Researcher: A phenylalanine on a helix lies at the heart of this site, ringed by the binder's CDR3 loop. The target is a NIPSNAP family protein from Flavobacterium, possibly just one domain of it, and the binder is a nanobody.

Target: MVTCHLKYTIDPFQLAVFEDYGKRWIKLVNRFGGQHHGYFMPSEGANNIAFAMFSFPSLAEYENYRRLILEDQECIETFKIAEDSRCILSYERTFLRPVFE

Starting nanobody: EVQLLESGGGLVQPGGSLRLSCAASGRTFSLYAIGWFRQAPGKGREFVATIDGDGIFTYYGDSVKGRFTISRDNSKNTAYLQMNSLRAEDTAVYYCAAVFMFAFAPEKPSQYKYWGQGTQVTVSS

A model of the two together, with the target as the first chain:
Amino acid sequence: MVTCHLKYTIDPFQLAVFEDYGKRWIKLVNRFGGQHHGYFMPSEGANNIAFAMFSFPSLAEYENYRRLILEDQECIETFKIAEDSRCILSYERTFLRPVFE
Amino acid sequence: EVQLLESGGGLVQPGGSLRLSCAASGRTFSLYAIGWFRQAPGKGREFVATIDGDGIFTYYGDSVKGRFTISRDNSKNTAYLQMNSLRAEDTAVYYCAAVFMFAFAPEKPSQYKYWGQGTQVTVSS
Repeated sequence: MVTCHLKYTIDPFQLAVFEDYGKRWIKLVNRFGGQHHGYFMPSEGANNIAFAMFSFPSLAEYENYRRLILEDQECIETFKIAEDSRCILSYERTFLRPVFE
Repeated sequence: EVQLLESGGGLVQPGGSLRLSCAASGRTFSLYAIGWFRQAPGKGREFVATIDGDGIFTYYGDSVKGRFTISRDNSKNTAYLQMNSLRAEDTAVYYCAAVFMFAFAPEKPSQYKYWGQGTQVTVSS
């Protein structure tokens, strides 16, 4: 199992747009065979940092997911929302091995 | 809008090397995956290589795997294609292309929204 961890630096004036972006990806990742662990929006402290995490059974399944979403209309629209609004200023992506009890 | 400008093309002998550059402007470069495609006369655009915006994933066409290396320097807003062991069949116009965030189907030209005007590479003895 592999977990993708994303740290986003977002435009604090576009928090609502980014939140909508995250809600869409939670549904899309789950639909295409992943397990989304949620988006974590600014609460207290920094107003421009958010996190997201999702898991797939392997990197191979993650790569298969990436190919499937290219032609999905909702995925195309979701990326367009972020590109047009410029709500994402930068990101850091890390692939991790999860450990559970 | 993302503007892309290729450079570094030219004439080279078989077995030689060239390094192509793709300079980007207009938007934050690290948010875009960069691909290279090539087009020989009378042929469609052939996939060469792609690199994700953060550089974690790279992908290569079968005809260039092991000979070409894609890289990027996000501090310089530039992507590179190092081409080694060049052959006559590598002769083509090379285009860089960009898509927001990730190149999910890197081999498909239709995935890429922004395109450069191309740089000629000629491999001839």

How should I read the site?

Modeller: That residue is the target's F79. Its helical neighbours include R66, L70 and E83, while Y91, R93 and F95 lie on a strand. Numbering is sequential along each chain, with no antibody scheme. All structures here, and all verdicts on whether a change strengthens, weakens or maintains binding, come from computation rather than measurement.

Researcher: Take R27K+F100Y+M101V+A105W. The binder's R27, in CDR1, touches the target's R86 and hydrogen-bonds to the E83 backbone. In CDR3, F100 rests on F79, A82 and E83, M101 on F79 and Y91, and A105 on L70.

Modeller: The design ranks about level, so the start remains the running best. K27 makes no lasting contact, Y100 keeps the same partners, V101 meets L70 and F79, and W105 reaches E63 and R66. Gains and losses may cancel.

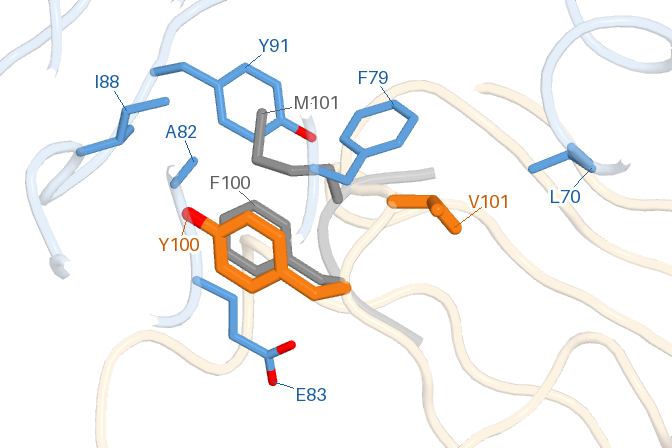
F100Y+M101V near F79, E83 and Y91, with old side chains gray, new ones orange and target residues blue. Throughout, dashed lines are the polar contacts of just the one model drawn; the text goes by what most predictions agree on, which may be fewer bonds.

Researcher: What about L31F+Y32F+K113Y? The binder's L31 lies against the target's I88 and Y91, while Y32 hydrogen-bonds to E83 and K113 forms a salt bridge with it.

Modeller: Predicted binding is much weaker, and no reliable pose emerges. Removing a hydroxyl and a positive charge from around the acidic E83 could matter, as could the added bulk at 31.

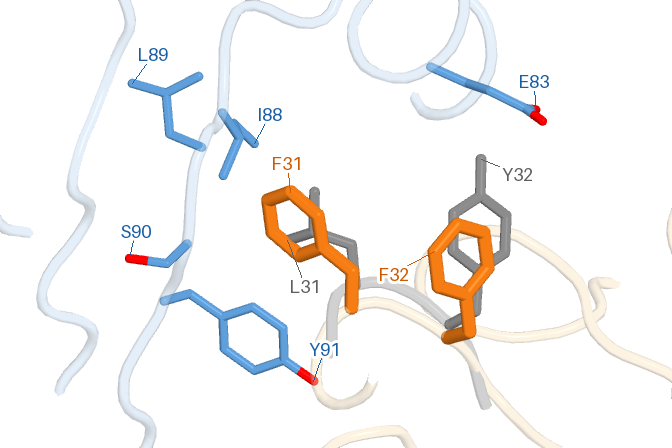
L31F+Y32F beside the target's E83, I88 and Y91.

Researcher: And Y32F+D52Q+F104S? Besides Y32's bond to E83, this involves D52 in CDR2, paired with the target's R66 and R93, and F104 in CDR3, lying on R66, I69 and F79.

Modeller: It ranks far lower. F32 and Q52 only graze their former partners. S104 hydrogen-bonds to R66 but leaves I69 and F79. Those bonds probably cannot make up for the lost charge pairing and nonpolar packing.

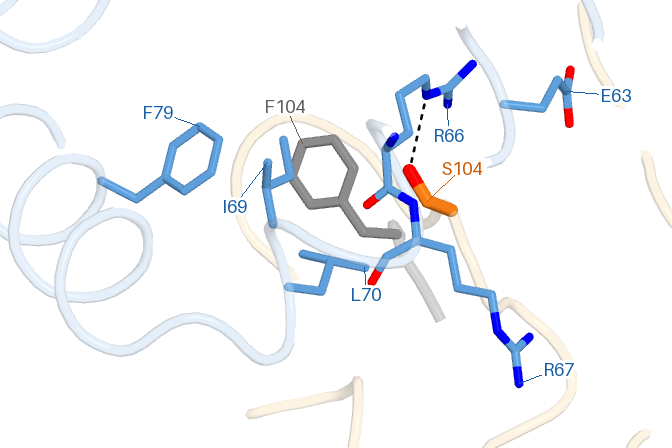
F104S among the target's R66, I69, L70 and F79.

Researcher: Consider Y32K+F102Y+P106Y. Y32 bonds to E83, the binder's F102 sits against F79, Y91 and R93, and P106 just brushes R67.

Modeller: This is expected to hurt badly. K32 finds no stable partner, despite carrying the opposite charge to E83. Y102 keeps only F79, and Y106 picks up L70. Thinner contact with both E83 and the strand may be responsible.

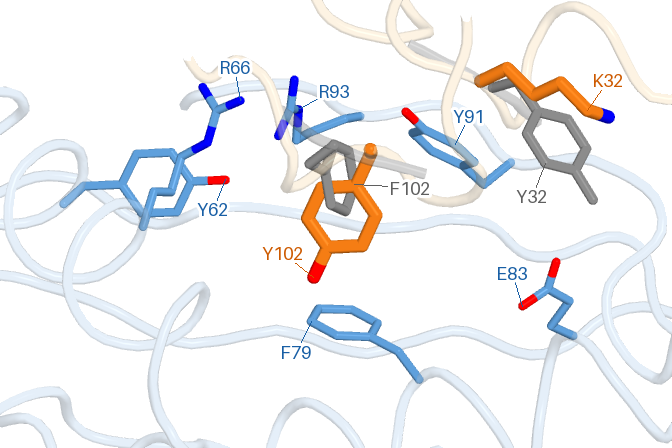
F102Y+Y32K with the target's F79, E83, Y91 and R93.

Researcher: How does Y32W+G53P+F100L+M101R fare? Y32 and F100 both contact E83, F100 and M101 share F79, and the binder's G53 skims Y91.

Modeller: The predicted effect is strongly negative, with no trustworthy pose to inspect. Arginine brings charge to an aromatic patch, and proline restricts the CDR2 backbone, but neither can be singled out.

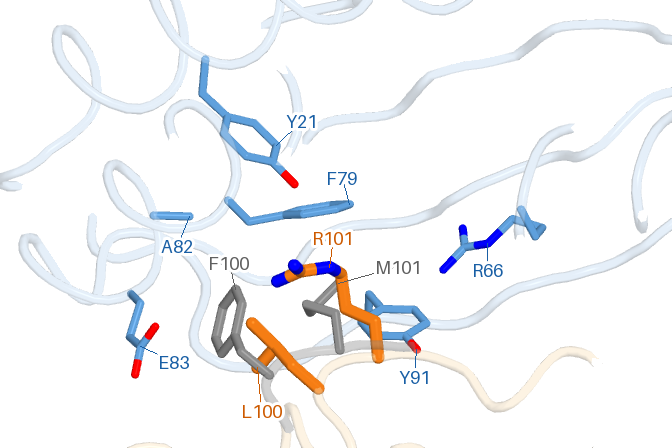
M101R+F100L near the target's F79, A82, E83 and Y91.

Researcher: What does I56F do alone? This CDR2 isoleucine lies over the target's R93 and F95.

Modeller: It ranks lower, so the start is still the running best. F56 keeps F95 but loses R93. The flat ring probably fits this stretch of strand less well than a branched aliphatic side chain.

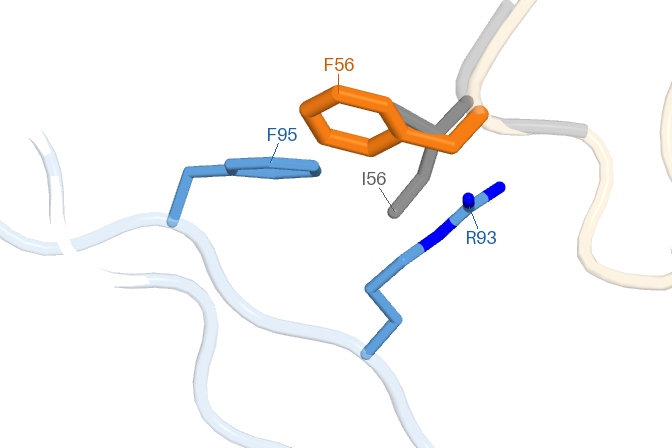
I56F beside the target's R93 and F95.

Researcher: Take R27S+A103G+Y114P. R27 bonds to the E83 backbone near the like-charged R86, the binder's A103 scarcely reaches R66, and Y114 hydrogen-bonds to E83.

Modeller: This is predicted to stabilize the complex and becomes the running best. S27 and P114 have no lasting contacts, and K113's salt bridge disappears, but the G103 backbone hydrogen-bonds to R66 and R93. Dropping the methyl group may let the loop settle closer. Relief of repulsion from R86 is another possibility, since the changes come together.

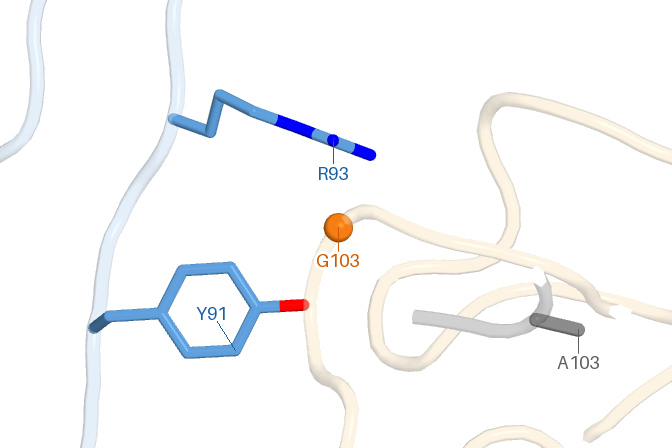
A103G near the target's Y91 and R93, with the old binder laid onto the new pose.

Researcher: On that design, what about I56L+F102Y+F104I? I56 now touches F95. F102 contacts the target's Y8, Y21, F79, I88 and Y91, and F104 nestles among W25, Y65, R66, I69, L70 and F79.

Modeller: Predicted binding is essentially unchanged, and the running best stays. L56 covers R93 and F95, Y102 hydrogen-bonds to Y8, Y21 and Y91, and I104 retains I69, L70 and F79. A smaller hydrophobe seems tolerable at 104, though the new bonds may mask a cost.

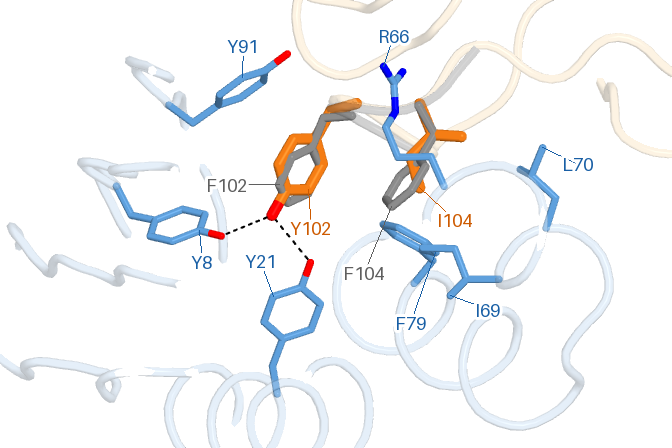
F102Y+F104I with the target's Y8, Y21, I69, F79 and Y91.

Researcher: And Y32V+I56G+F104P+A105S? Y32 bonds to E83, I56 rests on F95, F104 fills its pocket between helices, and A105 grazes R66.

Modeller: The complex is predicted to be greatly destabilized, and the binder cannot be placed with confidence. Shrinking contact residues in every CDR at once probably leaves too little to hold it.

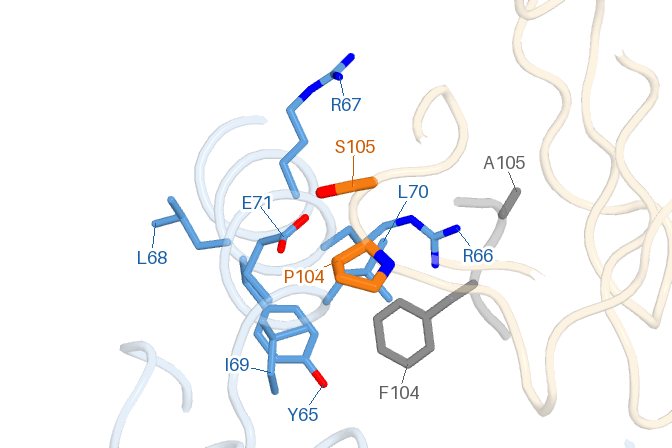
F104P+A105S near the target's R66, I69 and L70, with the variant laid onto the earlier pose.

Researcher: How about D52E+I56P+F57W, all in CDR2? D52 pairs with R93, I56 touches F95, and the binder's F57 spans Y62, E63, R66, R93 and F95.

Modeller: It ranks much lower, and the pose moves. E52 forms salt bridges with R66 and R93, but P56 loses contact and W57 keeps only F95. Charge pairing apparently cannot compensate for that lost packing.

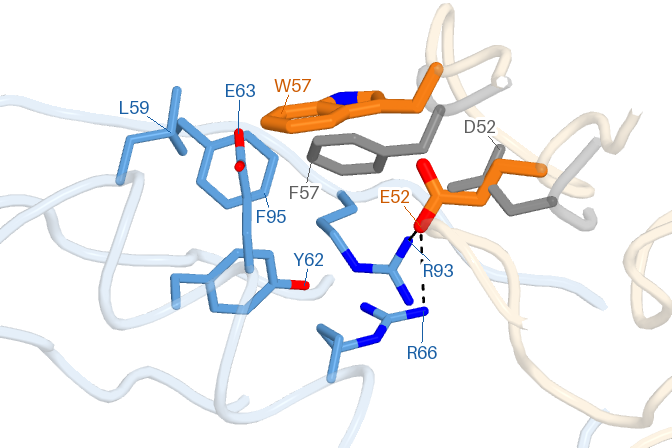
F57W+D52E around the target's Y62, R66, R93 and F95.

Researcher: Consider L31K+F57L+Q111K. L31 lies on I88 and Y91, F57 has that broad footprint, and the binder's Q111 lightly touches L70 and E71.

Modeller: The predicted effect is large and negative, and no dependable pose results. Lysine suits the nonpolar I88 surface poorly, and leucine may cover less than the ring at 57, but these are chemical guesses.

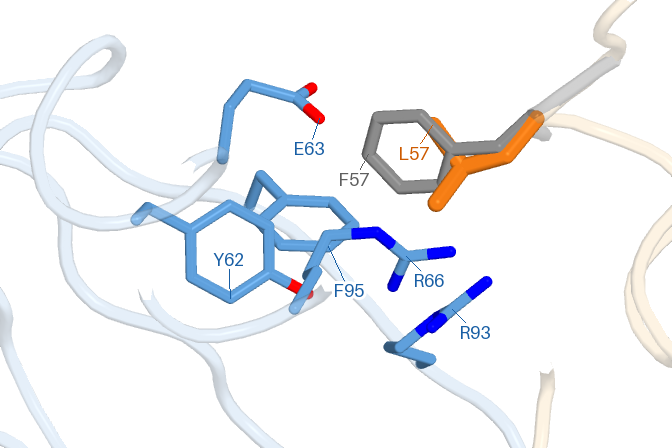
F57L near the target's Y62, R93 and F95, with the variant laid onto the earlier pose.

Researcher: What about F102P alone? That ring contacts Y8, Y21, F79, I88 and Y91.

Modeller: It is expected to help, and this design is the new running best. P102 touches only F79 and Y91, and Y32's bond to E83 goes, but the G103 backbone gains a hydrogen bond to Y91. Proline may hold the loop in a shape that suits the strand, outweighing the lost surface.

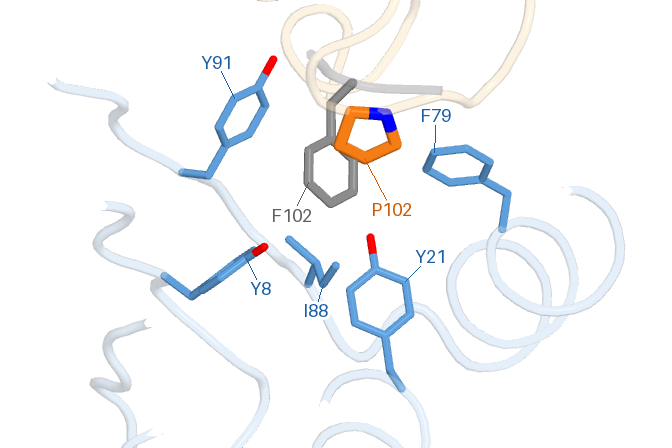
F102P among the target's Y8, Y21, F79, I88 and Y91.

Researcher: From there, take D52N+I56L+P102L+P106N. D52 pairs with R66 and R93, I56 covers R93 and F95, P102 meets F79 and Y91, and P106 brushes L70.

Modeller: Predicted binding is far weaker, with the binder repositioned. N52 and L56 lose contact, L102 and N106 hardly reach the target, and the binder's D54 lets go of Y91 and R93. Neutralizing D52 and loosening CDR3 by removing prolines are both plausible causes.

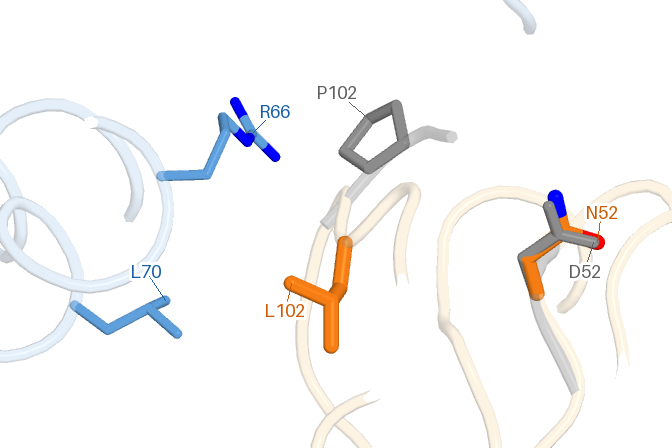
P102L+D52N near the target's R66 and L70, with the old binder laid onto the new pose.

Researcher: And L31S+Y59K+G103A? L31 runs along the target from I88 to Y91, the binder's Y59 hydrogen-bonds to E63 and R66, and the G103 backbone bonds to R66, Y91 and R93.

Modeller: This is expected to hurt considerably. S31 trades its packing for a bond to the L89 backbone, K59 has no steady partner, and A103 leans on R93 without the backbone bonds. That fits a preference for glycine, though the other losses could matter as much.

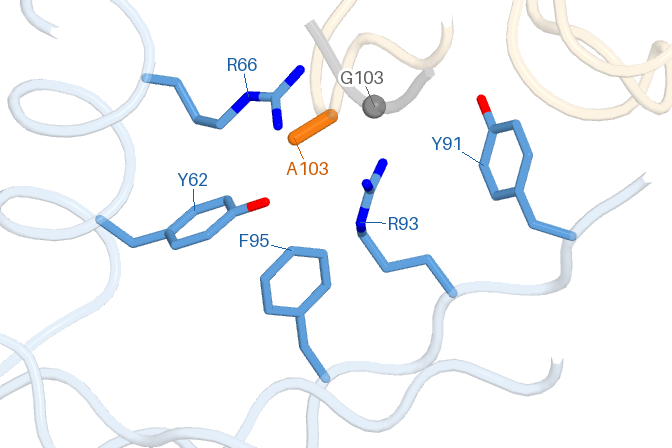
G103A beside the target's R66, Y91 and R93.

Researcher: What does M101A do alone? The methionine now touches L70 and F79.

Modeller: The predicted effect is neutral, so the running best stands. A101 still meets F79, and Y32 regains its bond to E83. R66 exchanges contacts with the binder's D52, F57 and G103 for ones with Y59 and A105. The long side chain appears dispensable.

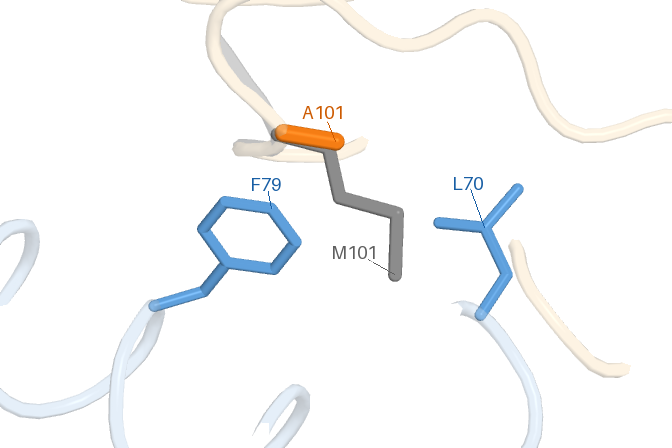
M101A next to the target's L70 and F79.

Researcher: Consider D54Y+F104Q+K108N. D54 pairs with R93 and bonds through its backbone to Y91, F104 occupies its pocket, and the binder's K108 forms a salt bridge with E71.

Modeller: It ranks far lower and adopts a different pose. Y54 bonds to the Y91 backbone, but Q104 and N108 hold nothing steadily, and D52's salt bridges vanish too. Removing charges while putting a polar amide in a largely hydrophobic pocket probably undermines both CDR2 and CDR3.

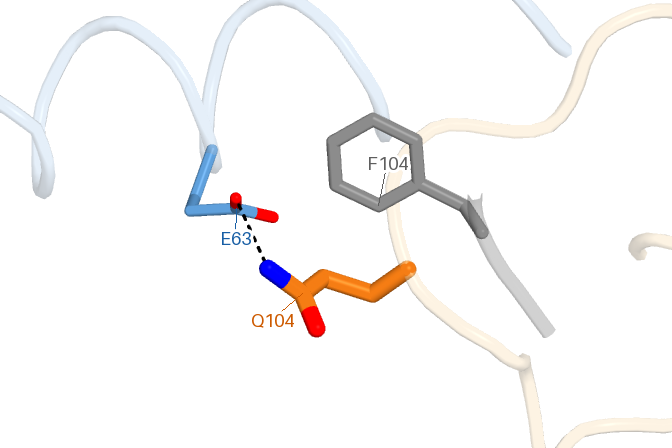
F104Q with the target's E63, the old binder laid onto the new pose.

Researcher: How does S27R+F100Y+M101A+P114Y fare? S27 grazes R86, F100 rests on F79, A82 and E83, M101 touches L70 and F79, and P114 has no regular partner.

Modeller: Predicted binding is stronger, making this the running best. R27 and Y114 recover their hydrogen bonds to E83, and Y32 engages it again. Y100 keeps the same partners, and A101 touches F79. Since M101A alone is neutral, the restored network around E83 is a plausible source of the gain, though it is not isolated. R27's return also suggests that repulsion from R86 is tolerable.

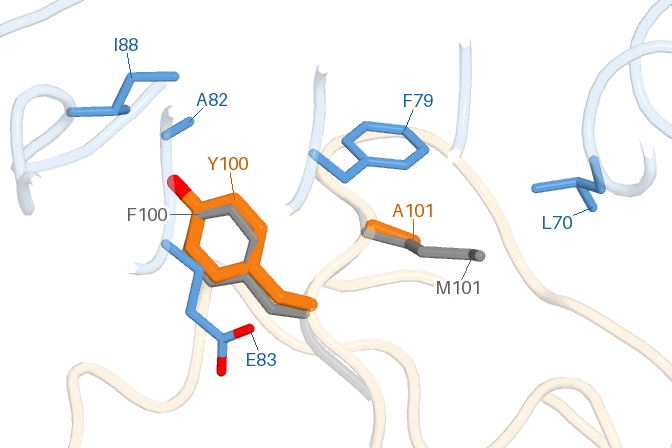
F100Y+M101A near the target's L70, F79, A82 and E83.

Researcher: Which design is best overall?

Modeller: That last one, which ranks far higher than the start and has a confidently predicted interface. With positions 27 and 114 restored, its net changes are F100Y+M101A+F102P+A103G, all in CDR3.

Final nanobody: EVQLLESGGGLVQPGGSLRLSCAASGRTFSLYAIGWFRQAPGKGREFVATIDGDGIFTYYGDSVKGRFTISRDNSKNTAYLQMNSLRAEDTAVYYCAAVYAPGFAPEKPSQYKYWGQGTQVTVSS

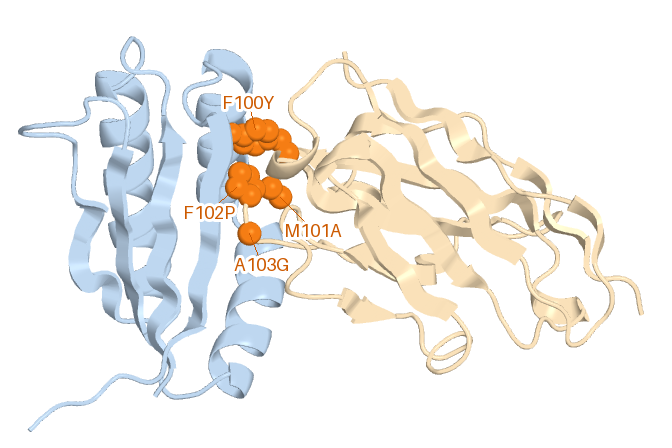
The whole final complex, with the target pale blue, the binder pale orange and side chains that differ from the start as orange spheres.

Researcher: So what does this target want from a binder?

Modeller: The predictions favor a CDR3 shaped around the target's F79: an aromatic ring at 100, proline at 102, glycine at 103 offering its backbone to Y91 and R93, and a sizeable hydrophobe, preferably phenylalanine, at 104. Alanine suffices at 101.

In CDR2 they favor aspartates at 52 and 54 facing R93, a branched aliphatic residue at 56, phenylalanine at 57 over Y62 and F95, and tyrosine at 59 for E63 and R66. Elsewhere, L31 covers I88 and Y91, and R27, Y32 and Y114 donate hydrogen bonds to E83. Every design replacing Y32 ranks far lower, although its bond alone does not explain this, since F102P improves without it.

They disfavor phenylalanine at 56, polar residues or proline at 104, and removal of the CDR2 negative charges. Only the first of these is shown by a single change, so the others are less certain.